# Shaping a minibinder for a pleiotropic regulatory locus 1-like protein

A protein surface that mixes hydrocarbon, charged groups and exposed backbone poses a chemical problem. A binder must cover the nonpolar patches, replace the water it strips from polar groups with partners of its own, and keep its fold while doing both. Here the target was a eukaryotic pleiotropic regulatory locus 1-like protein, possibly a single domain of it, and the binder was a 64-residue minibinder. Every structure and binding effect described here was computed, and none was measured.

Target sequence: MVMQVISGHLGWVRSVAFDPSNNWFCTGSADRTIKIWDVASGRLKLTLTGHIEQIRGLAVSSKHTYMFSAGDDKQVKCWDLEQNKVIRSYHGHLSGVYCLALHPTIDILLTGGRDSVCRVWDIRTKMQIFALSGHDNTVCSVFTRPTDPQIVTGSHDTTIKFWDLRYGKTMSTLTHHKKSVRAMAPHPKEHSFASASADNIKKFSLPKGEFLHNMLSQQKTIINTMAVNEDGVMATGGDNGSLWFWDWRSGHNFQQAQTIVQPGSLDSEAGIYALAYDVTGTRLISCEADKTIKMWKEDETATEQTHPLNFKPPKDIRRF

Starting binder: PDFSIVEDPDGYKYLFLNLSDDDDDGSDSDEEKKRQILERLLEFFEALERMIRDGTLRIRRRRR

Modelled complex:
């Protein structure tokens, strides 16, 4: 399962994003640095400094050689990766920024944080297009899709809100969770997303936001992060260091793993704070409280040796 | 408007908007620039909806 353990950060690793060409990935840490790593070798390529607090969000542009970062220092920065420096800053958040997302087809940036506001920025002019107010607590997760004029936000106020990107107004509020929503993940191909709170993981349709079902087990920890690949394998990272794998379609948990805290680390440093699949969906990166990054891969040898001879589910053409 | 259509490897098409990366004559106030951005966003989404409805764009749909 664990293919590689990557060391180098001096604090909790809080965030991760992959280069769209799948050549490198970046991580943000409580050590206030961003590090860029080679996907193939796991070697450090570059360290970027400029934030004065933890880096909670990262996004990499597919259209430009830009990277975006957001941190507890209220700063949202655009980095030019050809010059390796900050070229723009987006000012307006009144407290730490917990999440960010880059719109896939429009040059806008979405940020959310402790001031309970999701802000929409024009990347180029740095102009704040909207301030999406309505949440009562930290906005910790945000995403958007190219097919619909909507933004989806998850908050510590236990709600998920859908916003109309055309006018900056709330479209609907989902109140199904009874505890803080701490992570959300849209499926890359299907029109649904999952949201996690301490109670459970719920799936909802897109663009309408209709409740579909609960995932069928409880991980029994605060779920800090989620990631979904095209094959419908969802990974969830717990504050206790548990890493669970779920089948998107059925809602069944089919594998449970536990991260191993580095020698000399405290047991309280077992948490998983960020997960991301690489572009192919075959590698999973975990960002952890023990200051390490772990790369996970399906064990091909175990799959061959443990695969039942005649046990296969019916062929499913809807994987995508 | 500065729209383009990009096709993914599966043959689905997406409409792109370059919101503010072209000419800026530098004479507009911040308020006027924001109004122009909002207007371009509305035009983009109207075009997106129209092109999806008339079949110019083929997007991935939810399966039952």
């Amino acid at each position: 399962m664990v293919m590689q353990v990557i060391s180098g950060h001096l604090g909790w690793v809080r965030s991760v994003a992959f280069d769209p060409s799948n050549n490198w990935f970046c991580t943000g840490s409580a050590d206030r640095t961003i590090k860029i790593w080679d996907v193939a070798s796991g070697r450090l390529k570059l360290t970027l400094t400029g934030h004065i607090e933890q880096i909670r969000g990262l996004a990499v542009s597919s259209k430009h050689t830009y990277m975006f970062s957001a941190g507890d220092d209220k700063q949202v920065k655009c980095w030019d990766l050809e010059q390796n420096k900050v070229i723009r800053s987006y000012h307006g958040h009144l407290s730490g920024v917990y999440c960010l997302a880059l719109h896939p087809t429009i040059d806008i940036l979405l940020t959310g944080g402790r001031d309970s506001v999701c802000r929409v920025w024009d990347i180029r002019t740095k102009m704040q297009i909207f301030a999406l107010s309505g949440h009562d607590n930290t906005v910790c997760s945000v995403f958007t899709r190219p097919t619909d004029p909507q933004i989806v936000t998850g908050s510590h106020d236990t709600t998920i809100k859908f916003w109309d990107l055309r006018y900056g107004k709330t479209m609907s509020t989902l109140t199904h969770h009874k505890k803080s929503v701490r992570a959300m993940a849209p499926h890359p191909k299907e029109h649904s997303f999952a949201s996690a709170s301490a109670d459970n993981i719920k799936k909802f349709s897109l663009p309408k936001g209709e409740f579909l079902h609960n995932m069928l087990s409880q991980q029994k920890t605060i779920i800090n992060t989620m990631a979904v690949n095209e094959d419908g394998v969802m990974a969830t990272g717990g504050d206790n260091g548990s890493l669970w794998f779920w089948d998107w379609r059925s809602g069944h948990n089919f594998q449970q793993a536990q991260t191993i805290v580095q020698p000399g680390s405290l047991d309280s440093e077992a948490g998983i704070y960020a997960l991301a699949y690489d572009v192919t969906g075959t590698r999973l990166i975990s960002c952890e409280a023990d200051k390490t990054i772990k790369m996970w891969k399906e064990d091909e040898t175990a799959t061959e040796q443990t695969h039942p001879l005649n046990f296969k589910p019916p062929k499913d053409i809807r994987r995508f | 408007p500065d729209f383009s259509i990009v096709e993914d490897p599966d043959g689905y098409k997406y409409l792109f908007l370059n919101l503010s990366d072209d000419d800026d004559d530098g004479s507009d106030s911040d308020e006027e620039k924001k109004r122009q951005i909002l207007e371009r966003l509305l035009e983009f989404f109207e075009a997106l909806e129209r092109m999806i409805r008339d079949g110019t764009l083929r997007i991935r749909r939810r399966r039952r």

The starting binder met the target in three regions. Its second strand ran beside the target loop containing Thr105 and Ile106. Its helix lay across target Ile106, Met127, Ile129, Phe130 and Arg166, and its C-terminal loop reached target Thr147, Lys189 and His191. Each design below was made from the best one up to that point, called the parent, and compared with it. All substitutions were in the binder.

## The helix and its neighbours

The first design carried Leu38Arg, which was predicted to boost binding. Leu38, in the binder's helix, had rested against Ile129 and Phe130 on a target strand. Arginine kept the packing on Phe130 and formed a hydrogen bond to the backbone of Ile129, while binder Lys34 lost its contact with Ile129. Arginine has a hydrocarbon stem and a tip rich in hydrogen-bond donors, which probably suited a spot where an aromatic ring lay beside accessible backbone. This design became the parent.

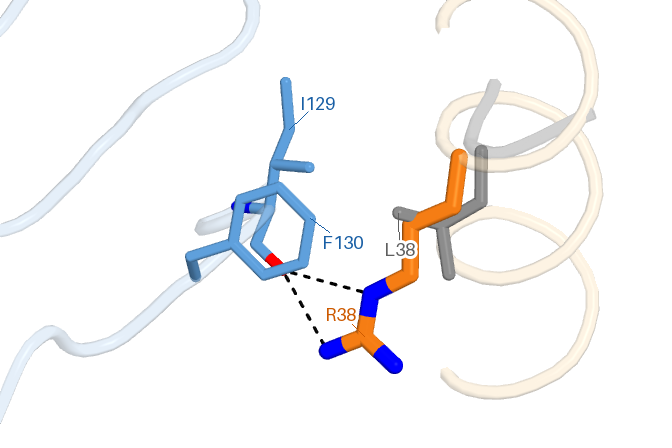
Leu38Arg beside target Ile129 and Phe130, with the old side chain in gray, the new one in orange and the target's residues in blue. Each close-up shows one of several predicted models, with close polar atoms joined by dashes; only those that persist from model to model count as bonds in the text.

Leu17Gly/Lys34Glu/Arg60Ala left predicted binding about the same. In the binder's strand, Gly17 kept the backbone hydrogen bond to target Thr105 and added one to Lys63, but gave up the bond to Asp107 and the packing on Ile106. In the helix, Glu34 only grazed target Met127, on which lysine had packed. In the C-terminal loop, Ala60 retained a backbone bond to target His191 but no longer lay against Lys189. Other contacts came and went, so gains and losses may have cancelled. The parent was retained.

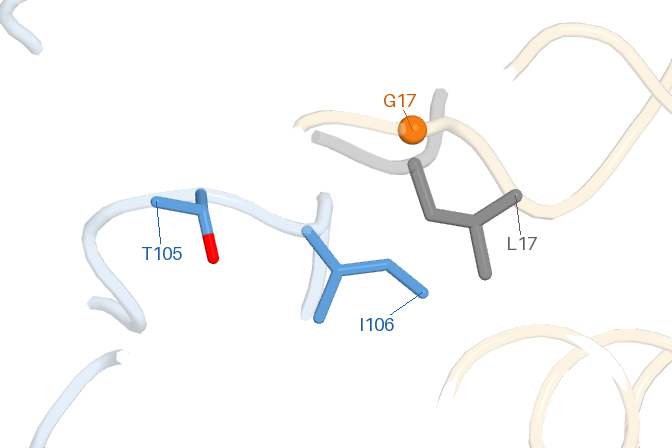
Leu17Gly, shown with target Thr105 and Ile106.

With Arg38Ala, the predicted effect was negative. Alanine lost the hydrogen bond to the target's Ile129 backbone and only brushed Phe130 and Arg166. Of the residues tried here, alanine offered little contact, leucine offered packing, and arginine offered packing with a hydrogen bond, suggesting that both reach and a polar tip mattered. Arg38 stayed.

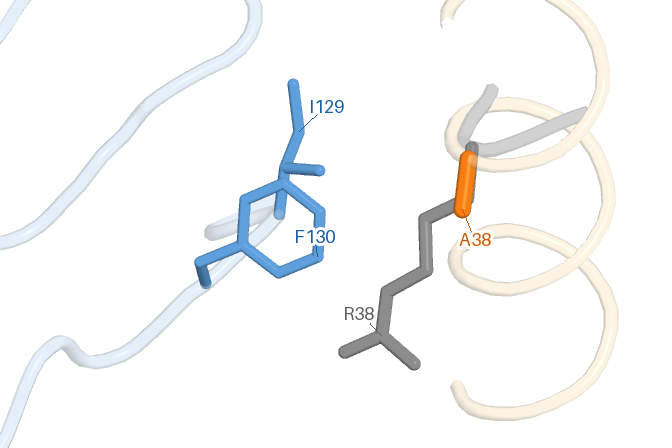
Arg38Ala next to target Ile129 and Phe130.

Lys34Glu on its own was predicted to diminish binding. Lysine had lain against target Met127, whereas glutamate made only glancing contact with Met127, Gln128 and Ile129. Its shorter hydrocarbon stem probably covered the methionine less well, although the reversed charge may also have contributed. The result hinted that the other substitutions in the earlier triple design had offset this cost. Lys34 was kept.

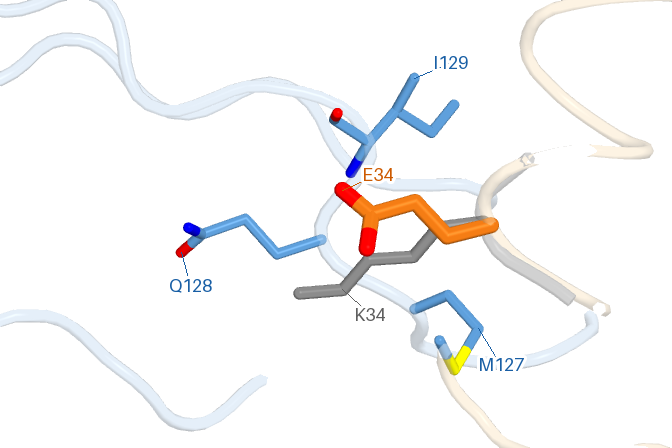
Lys34Glu near target Met127, Gln128 and Ile129.

Phe44Tyr, farther along the helix, brought no appreciable change in predicted binding. Tyrosine preserved the ring's packing on target Ile106, and its hydroxyl allowed a hydrogen bond to Thr105. Meanwhile, binder Arg62 stopped packing on target His191. That loss may have balanced the new bond, or the bond may have been worth little, since a hydroxyl must give up water to form one. The substitution was not adopted.

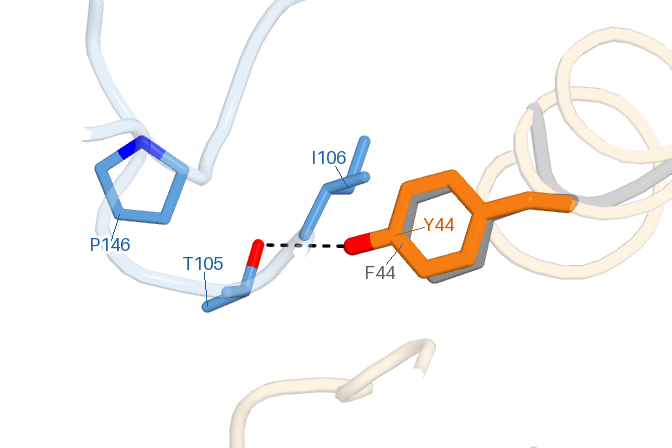
Phe44Tyr with target Thr105, Ile106 and Pro146.

## The strands and the C-terminal loop

Leu17Ala/Arg60Tyr/Arg61Pro produced a predicted gain. Ala17 lost leucine's packing on target Ile106 but kept the backbone hydrogen bonds to Thr105 and Asp107. Tyr60 lay against target Lys189, as arginine had, without the backbone bond to His191. Pro61 exchanged a backbone bond to His191 for packing on Lys189 and His191.

The binder also shifted on the target. Its Tyr14 and Leu15 engaged target Thr105 and its Leu19 reached Ile108, while some contacts of binder Asn18, Leu19 and Leu41 disappeared. Removing positive charge near target Lys189 may have helped, as may stiffening the loop with proline, but this design could not apportion the credit. It became the parent, with all three substitutions.

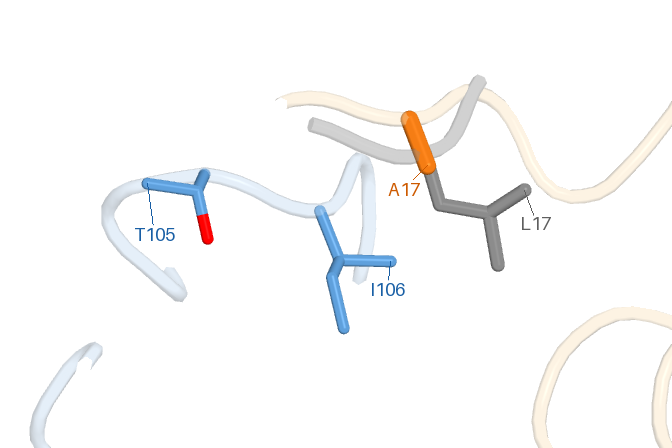
Leu17Ala alongside target Thr105 and Ile106.

The Tyr60Met design was less likely to bind, by the model. Methionine touched more of the target than tyrosine had, packing on Thr147 and His191 as well as Lys189 and making a backbone hydrogen bond to His191. However, the binder moved, and its Pro61 came away from His191. The contacts alone did not explain the outcome, though a flat, rigid ring may have positioned the loop better than a flexible chain. Tyr60 remained.

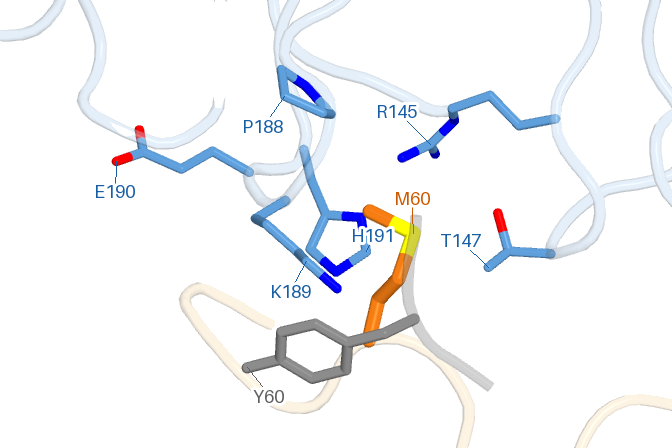
Tyr60Met among target residues including Thr147, Lys189 and His191.

Ile5Phe, in the binder's first strand, caused a large predicted loss. Neither side chain made steady contact with the target. Even so, binder Leu15 and Ala17 lost their backbone bonds to target Thr105 and Asp107, respectively, and Tyr60 left Lys189, although Leu41 regained contact with Ile106. The effect was presumably indirect: the bulkier ring may have disturbed the binder's own packing and misaligned the strand that met the target. The parent kept Ile5.

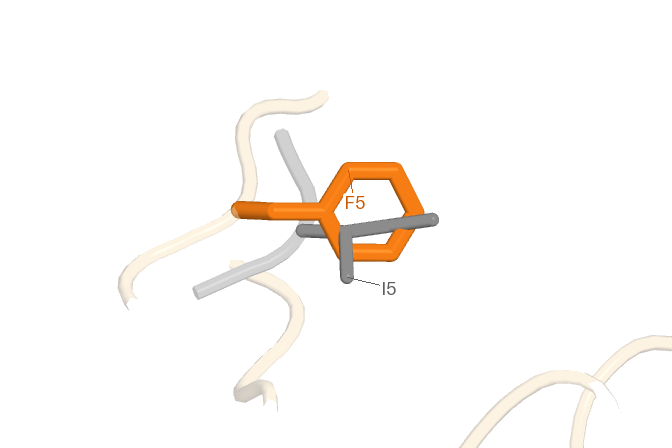
Ile5Phe, with no target residue close enough to be drawn.

## Around target Thr105, Met127 and His191

For Phe44Asn, the predicted effect was strongly negative. Phenylalanine had packed on target Ile106, but with asparagine the binder could not be placed reliably, so no new contacts could be assigned. A small polar amide is a poor partner for a branched hydrocarbon, and removing the ring may also have weakened the binder's core. The design was set aside.

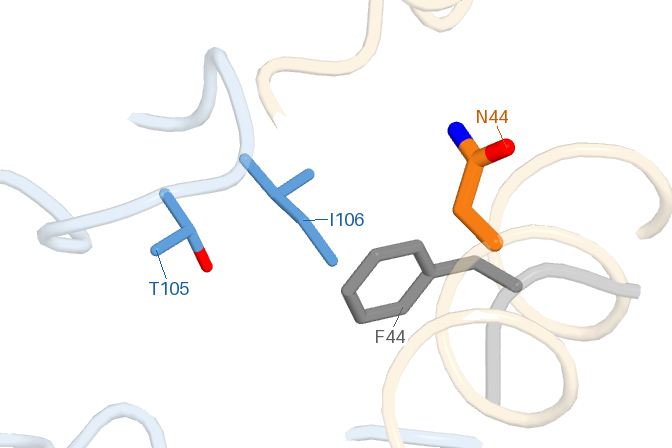
Phe44Asn, drawn with target Thr105 and Ile106.

Pro61Arg restored the original residue in the C-terminal loop and was predicted to diminish binding. Proline had sat against target Lys189 and His191, while arginine scarcely reached His191. Binder Tyr14 also lost contact with target Thr105, and binder Ile59 with Pro146. This single reversal showed that proline contributed in this parent, perhaps by holding the loop in shape and keeping a positive charge away from Lys189. Pro61 was retained.

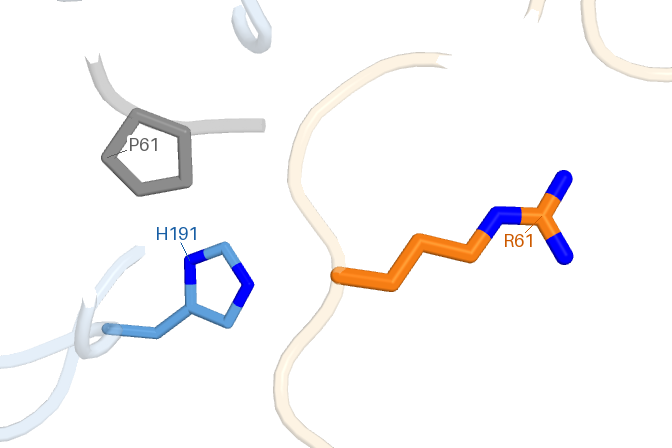
Pro61Arg near target His191, with the old binder laid onto the new pose.

Phe44Ser made the binder much less likely to bind, by the model. Serine hardly touched target Ile106, and the binder slid into a different position. Binder Ala17 lost its backbone bonds to target Thr105 and Asp107, and Leu19 left Ile108. Together with the asparagine result, this suggested that a large ring at position 44 supported the neighbouring strand pairing, and that a hydroxyl without the ring could not. The parent was unchanged.

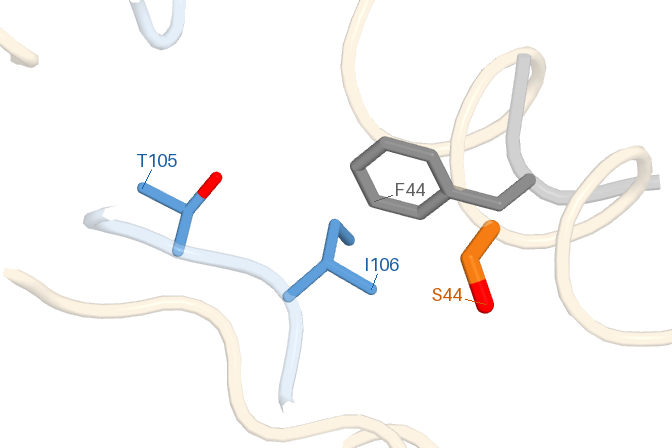
Phe44Ser beside target Thr105 and Ile106.

The predicted effect of Asp30Leu, near the start of the helix, was roughly neutral. Both residues packed on target Met127, and binder Ala17 picked up a backbone bond to target Lys63. Leucine might seem the better partner for methionine, but this contact probably lay at the wet rim of the interface, where extra hydrocarbon earned little. Asp30 stayed.

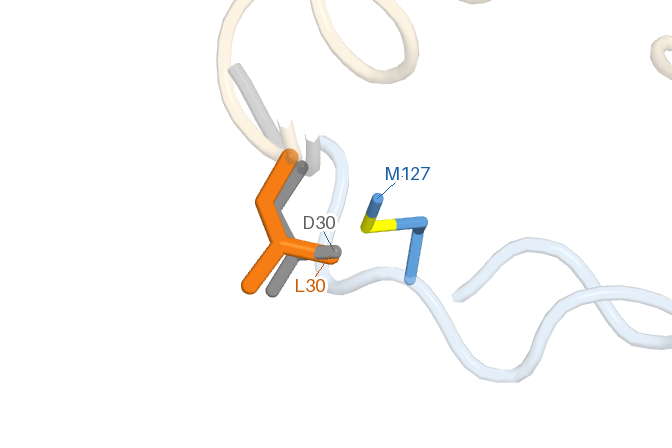
Asp30Leu against target Met127.

Phe16Glu, in the second strand, gave a predicted loss. Both side chains lay against target Lys63 and Thr105, so the pattern of contacts did not account for the difference. Glutamate formed no salt bridge with the lysine, and it may have been inferior to a broad ring both in covering the lysine's stem and in favouring a strand conformation. Phe16 was kept.

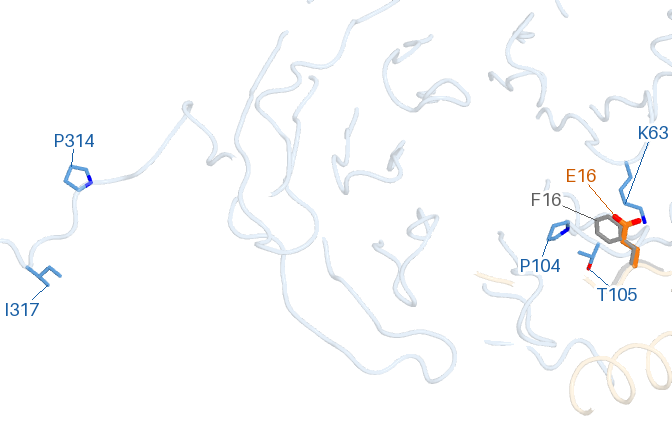
Phe16Glu with nearby target residues including Lys63, Pro104 and Thr105.

Phe44Tyr, now made in the parent carrying Ala17, Tyr60 and Pro61, was predicted to boost binding. As before, tyrosine kept the packing on target Ile106 and added a hydrogen bond to Thr105. This time binder Tyr60 also gained contact with target Glu230, while Leu15 lost its backbone bond to Thr105. The local chemistry matched that of the earlier, neutral attempt, so the benefit probably depended on how the intervening substitutions had repositioned the binder. This design was carried forward.

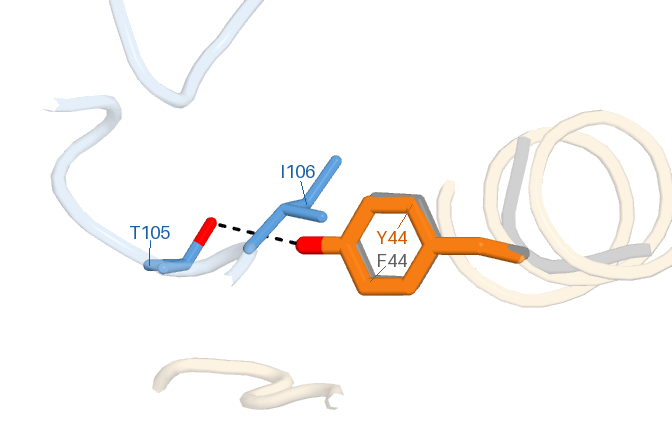
Phe44Tyr in the parent carrying Ala17, Tyr60 and Pro61, with target Thr105 and Ile106.

## The resulting interface

That design was the best overall. It differed from the start by Leu17Ala/Leu38Arg/Phe44Tyr/Arg60Tyr/Arg61Pro, its predicted gain over the starting binder was large, and its interface was modelled with confidence.

Final binder: PDFSIVEDPDGYKYLFANLSDDDDDGSDSDEEKKRQIRERLLEYFEALERMIRDGTLRIYPRRR

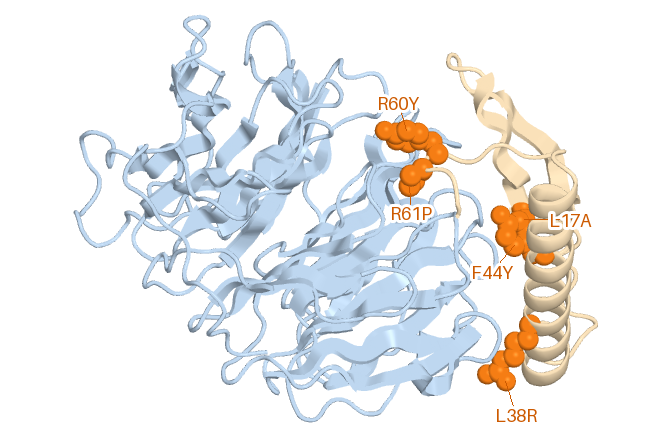
The whole final complex, with the target in pale blue, the binder in pale orange and the side chains that differ from the start as orange spheres.

## What the target asks of a binder

The predictions favoured a binder strand whose backbone paired with target Thr105 and Asp107. Alanine sufficed at binder position 17, and phenylalanine was preferred to glutamate at 16. In the helix, they favoured an aromatic ring at 44 against target Ile106, with tyrosine's bond to Thr105 helping in the later background. Arginine at 38 was preferred, packing on target Phe130 and bonding to the Ile129 backbone, as was lysine at 34 against Met127. Binder Ile37, Leu41, Leu42 and Phe45 supplied further nonpolar contact but were never varied. In the C-terminal loop, the favoured residues were tyrosine at 60, against target Lys189 and Glu230, and proline at 61, against Lys189 and His191.

The predictions argued most strongly against small polar residues at binder position 44 and against phenylalanine in place of Ile5, even though that residue lay away from the target. They also disfavoured alanine at 38, glutamate at 16 or 34, methionine at 60 and arginine at 61, and gave no reason to add hydrocarbon at 30.